# Nanobody variants against a Haloferacales homolog of endonuclease VapC

The target was a homolog of endonuclease VapC from Haloferacales.

Target sequence: MGQVTVVFDTNVLISGFGFGGKPKECIDLAVMGYVQMVISEDALDEFRRVLTYDRLPFDEEEQQTLPDDLIRLTGAKVINPEVSVEVIEDDPDDDVFLECALAAGADYIVSGNDHLLDEHPFRGIKIVEPAEFLTLIRD

Starting nanobody, numbered sequentially along the chain: EVQLVESGGGLVQPGRSLTLSCAASGFNIIYSILGWYRQAPGKQRELVAAILDRSTGYADSVKGRFTISRDNAKNSIYLQMNSLRPEDTALYYCAASKTRGKRDEYWGQGTQVTVSS

Predicted structure:
Amino acid sequence: MGQVTVVFDTNVLISGFGFGGKPKECIDLAVMGYVQMVISEDALDEFRRVLTYDRLPFDEEEQQTLPDDLIRLTGAKVINPEVSVEVIEDDPDDDVFLECALAAGADYIVSGNDHLLDEHPFRGIKIVEPAEFLTLIRD
Amino acid sequence: EVQLVESGGGLVQPGRSLTLSCAASGFNIIYSILGWYRQAPGKQRELVAAILDRSTGYADSVKGRFTISRDNAKNSIYLQMNSLRPEDTALYYCAASKTRGKRDEYWGQGTQVTVSS
Repeated sequence: MGQVTVVFDTNVLISGFGFGGKPKECIDLAVMGYVQMVISEDALDEFRRVLTYDRLPFDEEEQQTLPDDLIRLTGAKVINPEVSVEVIEDDPDDDVFLECALAAGADYIVSGNDHLLDEHPFRGIKIVEPAEFLTLIRD
Repeated sequence: EVQLVESGGGLVQPGRSLTLSCAASGFNIIYSILGWYRQAPGKQRELVAAILDRSTGYADSVKGRFTISRDNAKNSIYLQMNSLRPEDTALYYCAASKTRGKRDEYWGQGTQVTVSS
């Protein structure tokens, strides 16, 4: 049976680990093996940086260990896309997630970001909020 | 130029409510971790509430009484403060940290909230 491949944007990852809720439920699907997560090296670097922000509930040990724990727990494939896109003019850093999903042949990008959500569908890739992703996968 | 401008502070009686607003300009709040902090005289600044996308977190001292929210169309952040107590008296700041690109952190100048009889 083919497995659904998904890219989570950084805010989904941070929200899931730091606050829980629907973003955590999405990550849990990858932890349980129901979906295959993919993340680029650039997105992983962003995750490492954002973990250190004072207003987030991560202590120093978590800040250092969560990037490795993310990969270990989800089985995420780490890639380094060799393609570039210039789709999101207002925030070009969002193109990182489109590039990752395109390079991996992902089925979904999960994001709460309107700039990304407004590109749905992107070349056959569905871009959805966490709550919608859960509905689509659990149907 | 980036600015965060707080408003809505004032003097109120215990048990009453206030709504603080923070208007952002020069950047889009959509990819920011947004927060409200407060600092009472002689004390360290403390995080009161944070919001990232739809996820929210609160300090234990305000949980159930305060609500953080955002309005992306107005590029603004809000703090609804209910059941105010004298210990909520402080200078309240909004803050934003971008999650994309280089780390940038922005702070407002603060708005005073005084809860007194």

All structures and binding outcomes were computed predictions, and none was measured.

## R103L

Binder R103, in CDR3, hydrogen-bonded to target T52 and lay against target Y53. With R103L installed, the nanobody was predicted to be an inferior binder. It could not be placed reliably on the target, so the cause remained uncertain, and the starting design stayed the parent sequence.

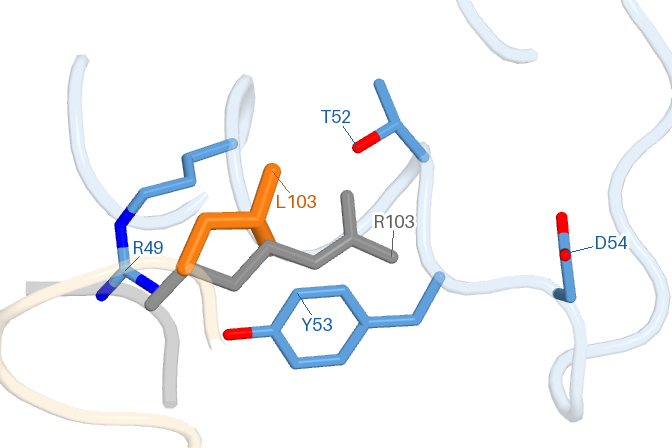
R103L beside target R49, T52, Y53 and D54, with the old side chain gray, the new one orange and target residues blue. Only one of the repeated predictions is pictured each time, with dashes for its possible hydrogen bonds; some don't hold up in repeat predictions, and the text doesn't count them.

## D53Y

Binder D53, in CDR2, hydrogen-bonded to target N11, touched N11 and G112, and sat near the like-charged D9. Swapping in tyrosine gave much weaker predicted binding than the parent sequence. No dependable pose emerged, but an aromatic ring may have been too large for this site.

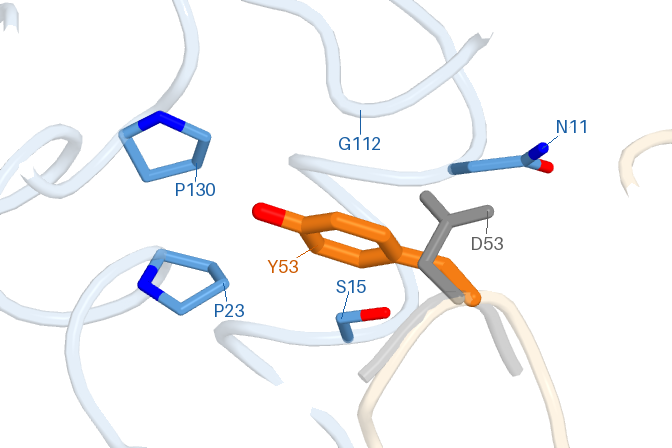
D53Y with target N11, S15, P23 and G112.

## R100M and E105Y

Both changes removed a charge from CDR3. Binder R100 formed salt bridges with target D9, E46 and D94 and lay against D93 and F97, while binder E105 paired with target R55. The variant bearing R100M and E105Y was expected to bind far worse than the parent sequence. Its placement was uncertain. Lost charge pairing was a plausible cause, although the effects of the two changes could not be separated.

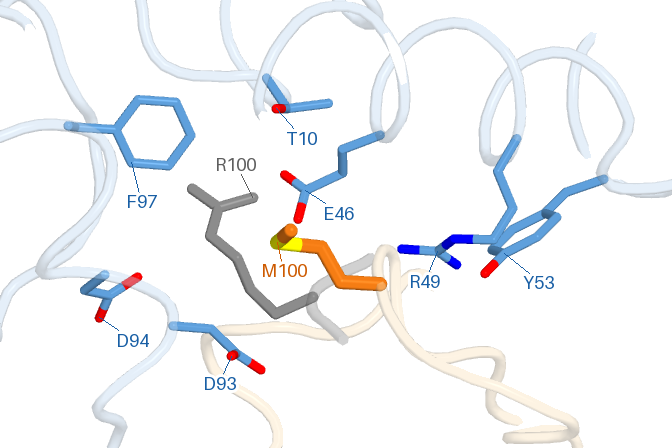
R100M, laid onto the parent pose, with target E46, D93, D94 and F97.

## I33T

Binder I33, in CDR1, rested against target Y53, R55 and L56, with a backbone hydrogen bond to R55. Against the parent sequence, I33T was predicted to leave a poorer binder. The new contacts could not be assigned, but a hydroxyl group probably suited the surface around target Y53 and L56 less well than a hydrocarbon did.

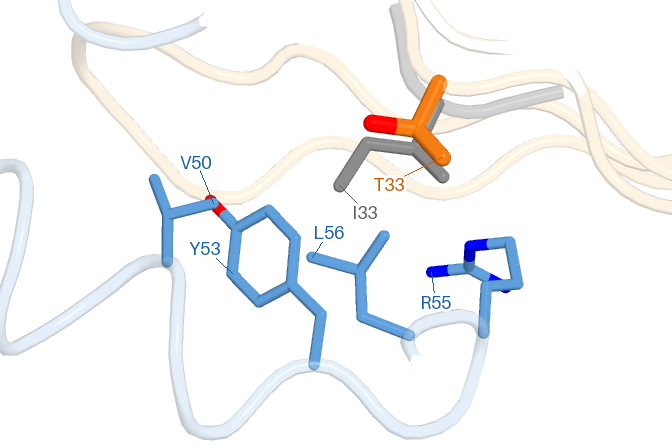
I33T with target V50, Y53, R55 and L56.

## A50Y and R100N

Binder A50, in CDR2, only grazed target R55, whereas binder R100 engaged the target's acidic cluster of D9, E46 and D94. Introduced together, A50Y and R100N impaired predicted binding. The model gave no trustworthy arrangement of the complex. Crowding by the tyrosine, loss of the arginine's charge or both could have contributed.

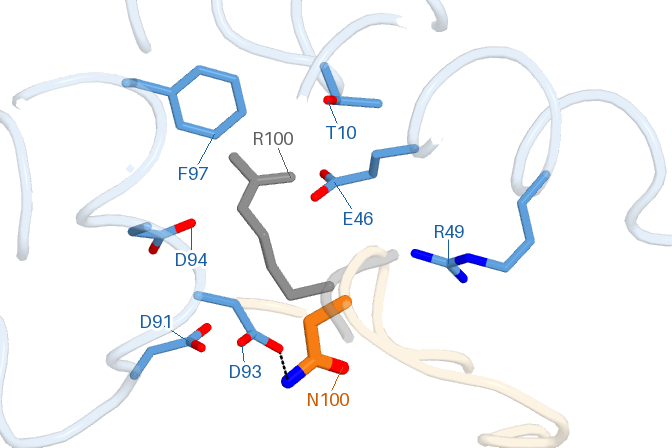
R100N with target E46, D91, D93, D94 and F97.

## G101R

Binder G101, in CDR3, made backbone hydrogen bonds to target R49 and D93. With G101R in place, the modelled binder was inferior to the parent sequence. Its pose was unresolved, although glycine may have allowed a loop shape that larger residues adopt less easily.

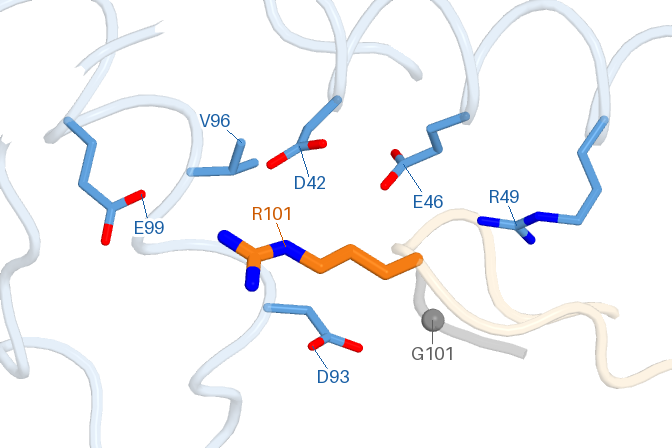
G101R with target E46, R49, D93 and V96.

## S97Q and R103G

In CDR3, binder S97 hydrogen-bonded to target R55, binder R103 hydrogen-bonded to target T52, and both touched target Y53. Swapping in S97Q and R103G produced a much stronger predicted binder, which became the parent sequence.

Q97 kept the serine's partners, while G103 only brushed target R49 and Y53. New hydrogen bonds joined binder Y37 to target D54 and binder S55 to target S15, suggesting that the nanobody had settled differently. Neither change could be credited alone, but the contacts of R103 were evidently dispensable in this combination.

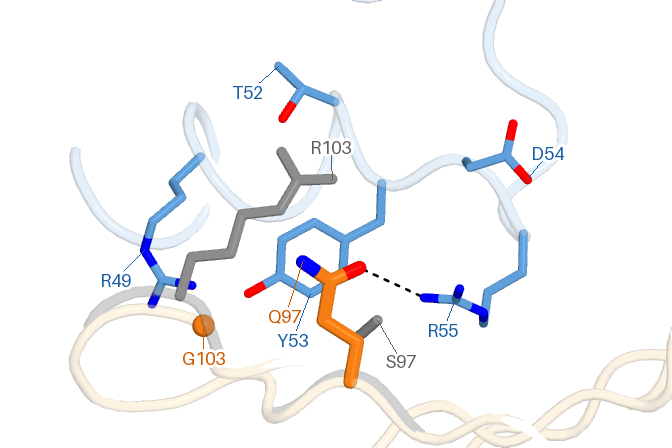
S97Q and R103G with target R49, T52, Y53, D54 and R55.

## I33V

Binder I33 still lay against target Y53, R55 and L56. Relative to the parent sequence, I33V was predicted to give a better binder, and it was carried forward. Valine kept the same neighbours, binder I30 gained contact with target N113, and binder R100 lost its salt bridge to target D9. A smaller side chain that remained nonpolar may have fitted more comfortably, though the contacts did not clearly explain the gain.

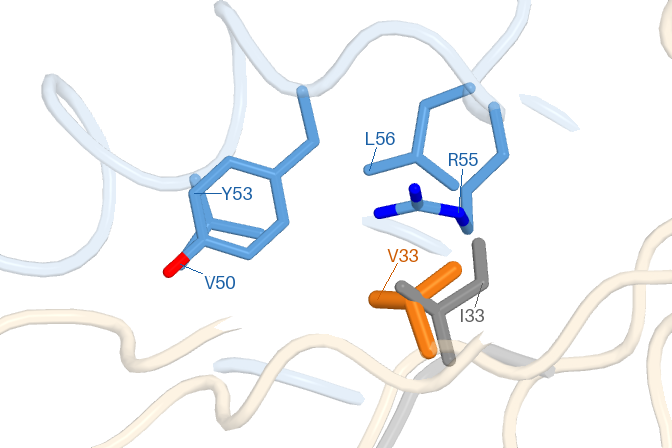
I33V with target V50, Y53, R55 and L56.

## V33F and L52I

Binder V33 touched target Y53, R55 and L56, and binder L52, in CDR2, touched target N11 and I14. Together, V33F and L52I severely impaired computed binding. F33 additionally reached target N11, I14 and V50, and I52 traded I14 for F19. Binder T99 exchanged target V50 for T10. The ring may have displaced its neighbours despite making wider contact, but this variant did not isolate its effect.

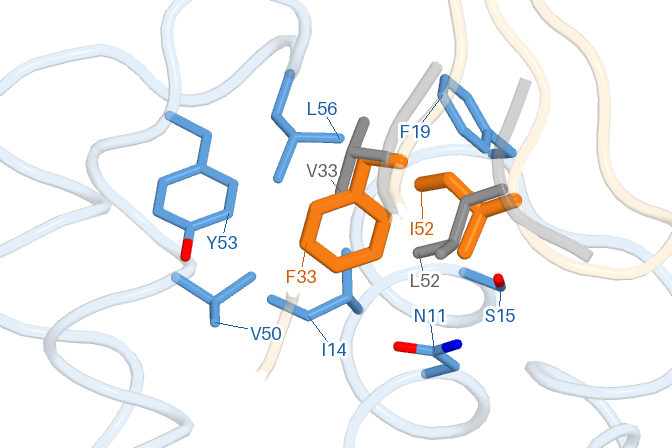
V33F and L52I with target N11, I14, F19, V50 and Y53.

## R100I

Binder R100 formed salt bridges with target E46 and D94 and rested against E46, D93 and F97. With R100I installed, the nanobody was predicted to be a far inferior binder. Isoleucine touched the same residues without forming salt bridges, and binder E105 came near the like-charged target D54. Nonpolar contact apparently could not replace a positive charge among these carboxylates.

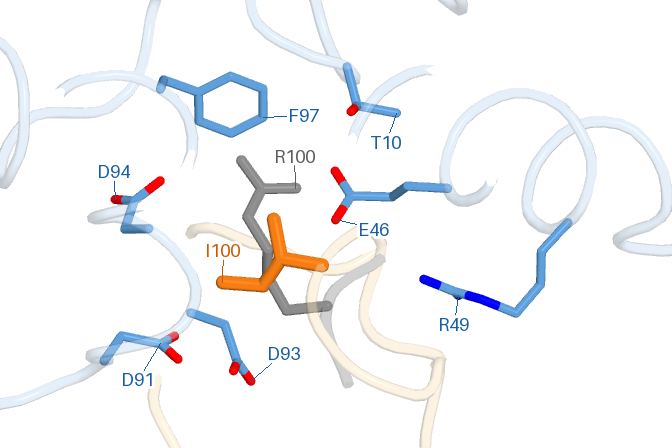
R100I with target E46, D93, D94 and F97.

## V33E and S55I

Binder V33 sat against target Y53, R55 and L56, and binder S55, in CDR2, against target F19. Swapping in V33E and S55I left a much weaker predicted binder. No reliable pose was obtained. Burying a charge at position 33 or adding bulk at position 55 might each have been costly.

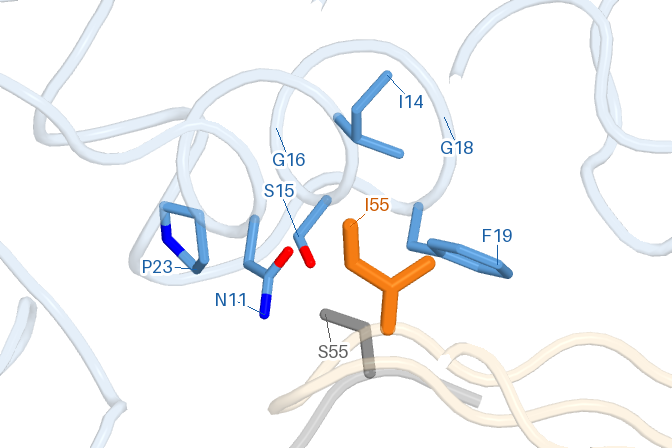
S55I, laid onto the parent pose, with target I14, S15, F19 and P23.

## R100N and G101Y

Binder R100 paired with target E46 and D94, and binder G101 made backbone hydrogen bonds to target R49 and D93. The variant bearing R100N and G101Y was expected to bind worse than the parent sequence. N100 hydrogen-bonded to target D91 and touched D93, while Y101 kept the backbone bonds and also touched D93. Binder Y31 lost its hydrogen bond to target N113. The missing salt bridges were a likely cost, consistent with R100I, but the share due to G101Y was unknown.

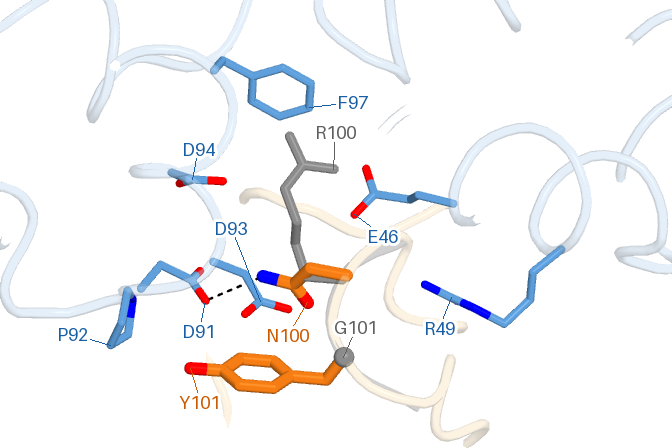
R100N and G101Y with target E46, R49, D91, D93 and D94.

## L52I

Binder L52 contacted target N11 and I14. Against the parent sequence, L52I alone was predicted to yield a better binder, and it was retained. Isoleucine kept those contacts and added target F19, so its different branching probably matched this largely hydrophobic patch more closely. The result also pointed to V33F as the harmful change in the earlier pair.

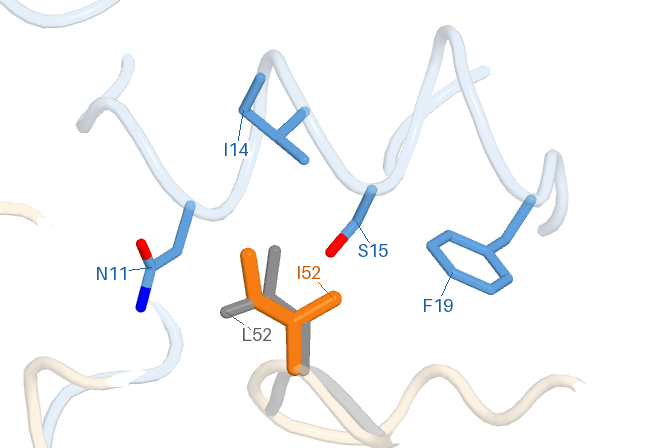
L52I with target N11, I14, S15 and F19.

## V33L and E105D

Binder V33 lay against target Y53, R55 and L56, and binder E105 formed a salt bridge with R55. When introduced together, V33L and E105D greatly impaired predicted binding. Both residues kept their partners, and L33 added a backbone hydrogen bond to target R55. However, R55 lost its contact with binder A50 and its hydrogen bond with binder Q97. The longer leucine, the shorter aspartate or both may have disturbed the fit around this arginine.

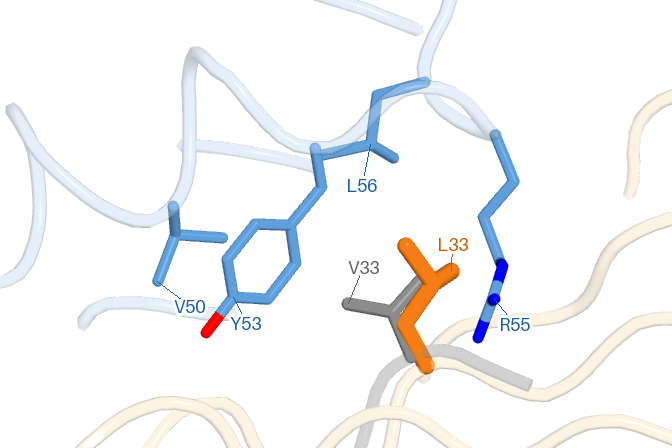
V33L with target V50, Y53, R55 and L56.

## S55D

Binder S55 hydrogen-bonded to target S15 and touched F19. With S55D in place, the modelled binder was far inferior to the parent sequence. Aspartate kept both interactions, so the contacts did not explain the loss. One possibility was the cost of stripping water from a carboxylate beside an aromatic ring.

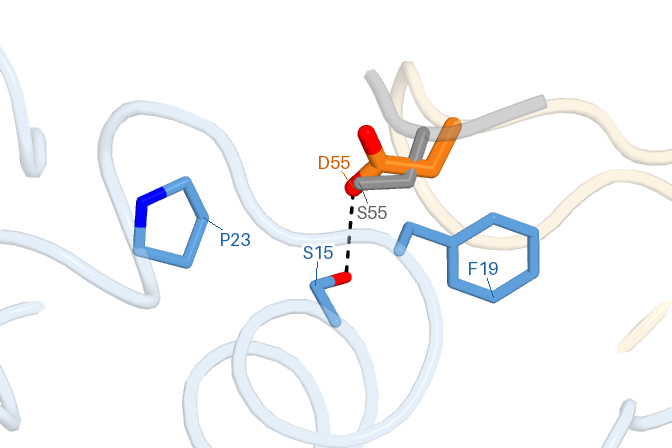
S55D with target S15, F19 and P23.

## D53N

Binder D53 hydrogen-bonded to target N11, touched N11 and G112, and remained close to the acidic D9. Swapping in asparagine gave a weaker predicted binder. N53 kept the hydrogen bond and removed the like-charge pairing, but no longer fitted closely against target N11 or G112. That loss may have outweighed any electrostatic relief.

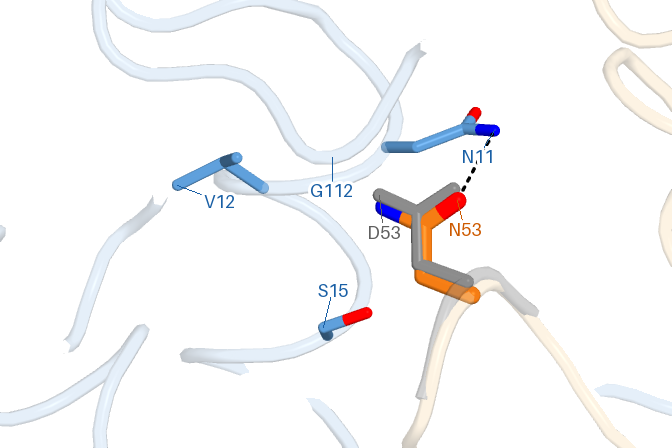
D53N with target N11, V12, S15 and G112.

## Y31G

Binder Y31, in CDR1, touched and hydrogen-bonded to target N113. The variant bearing Y31G was predicted to bind better than the parent sequence, and the change was kept. G31 made a backbone hydrogen bond to target N11, and binder T99 gained contact with target T10, N11 and E46. Binder D53 gave up its interactions with target N11 and was no longer near D9. Removing the ring may have let CDR1 and CDR3 settle closer around target N11.

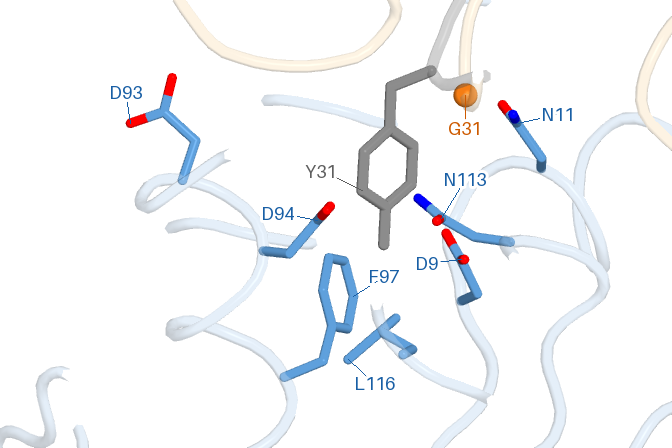
Y31G with target D9, N11, D94 and N113.

## Y31G, I33V, L52I, S97Q and R103G combined

The best design overall carried these five changes. Its interface was modelled with confidence, and it was predicted to bind far better than the starting nanobody.

Final sequence: EVQLVESGGGLVQPGRSLTLSCAASGFNIIGSVLGWYRQAPGKQRELVAAIIDRSTGYADSVKGRFTISRDNAKNSIYLQMNSLRPEDTALYYCAAQKTRGKGDEYWGQGTQVTVSS

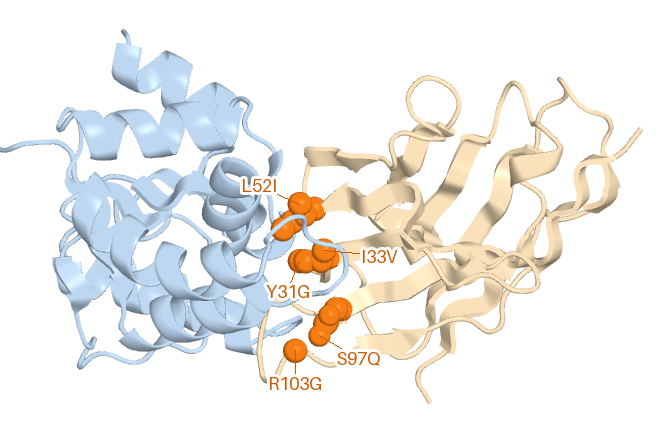
The whole final complex, with the target pale blue, the binder pale orange and side chains that differ from the start as orange spheres.

## What the predictions favored

The predictions favored complementary charges at two sites. Arginine at binder position 100 met target D9, E46 and D94, and every variant that replaced it fared worse. Target R55 was held by a salt bridge from binder E105 and hydrogen bonds from Y37 and Q97, although these were not tested singly. Q97 was favored jointly with glycine at position 103.

Nonpolar patches favored compact, branched side chains: valine at binder position 33 against target Y53 and L56, and isoleucine at 52 against target I14 and F19. Around target N11, S15 and G112, the preferred binder residues were small, with glycine at 31, aspartate at 53 and serine at 55. Glycine also remained preferred at binder position 101, beside target R49.

The clearest changes to avoid, each tested alone, were a nonpolar replacement for R100, threonine at 33, tyrosine or asparagine at 53, aspartate at 55 and arginine at 101. Phenylalanine, leucine and glutamate at 33 appeared only in paired changes, all with much weaker predicted binding.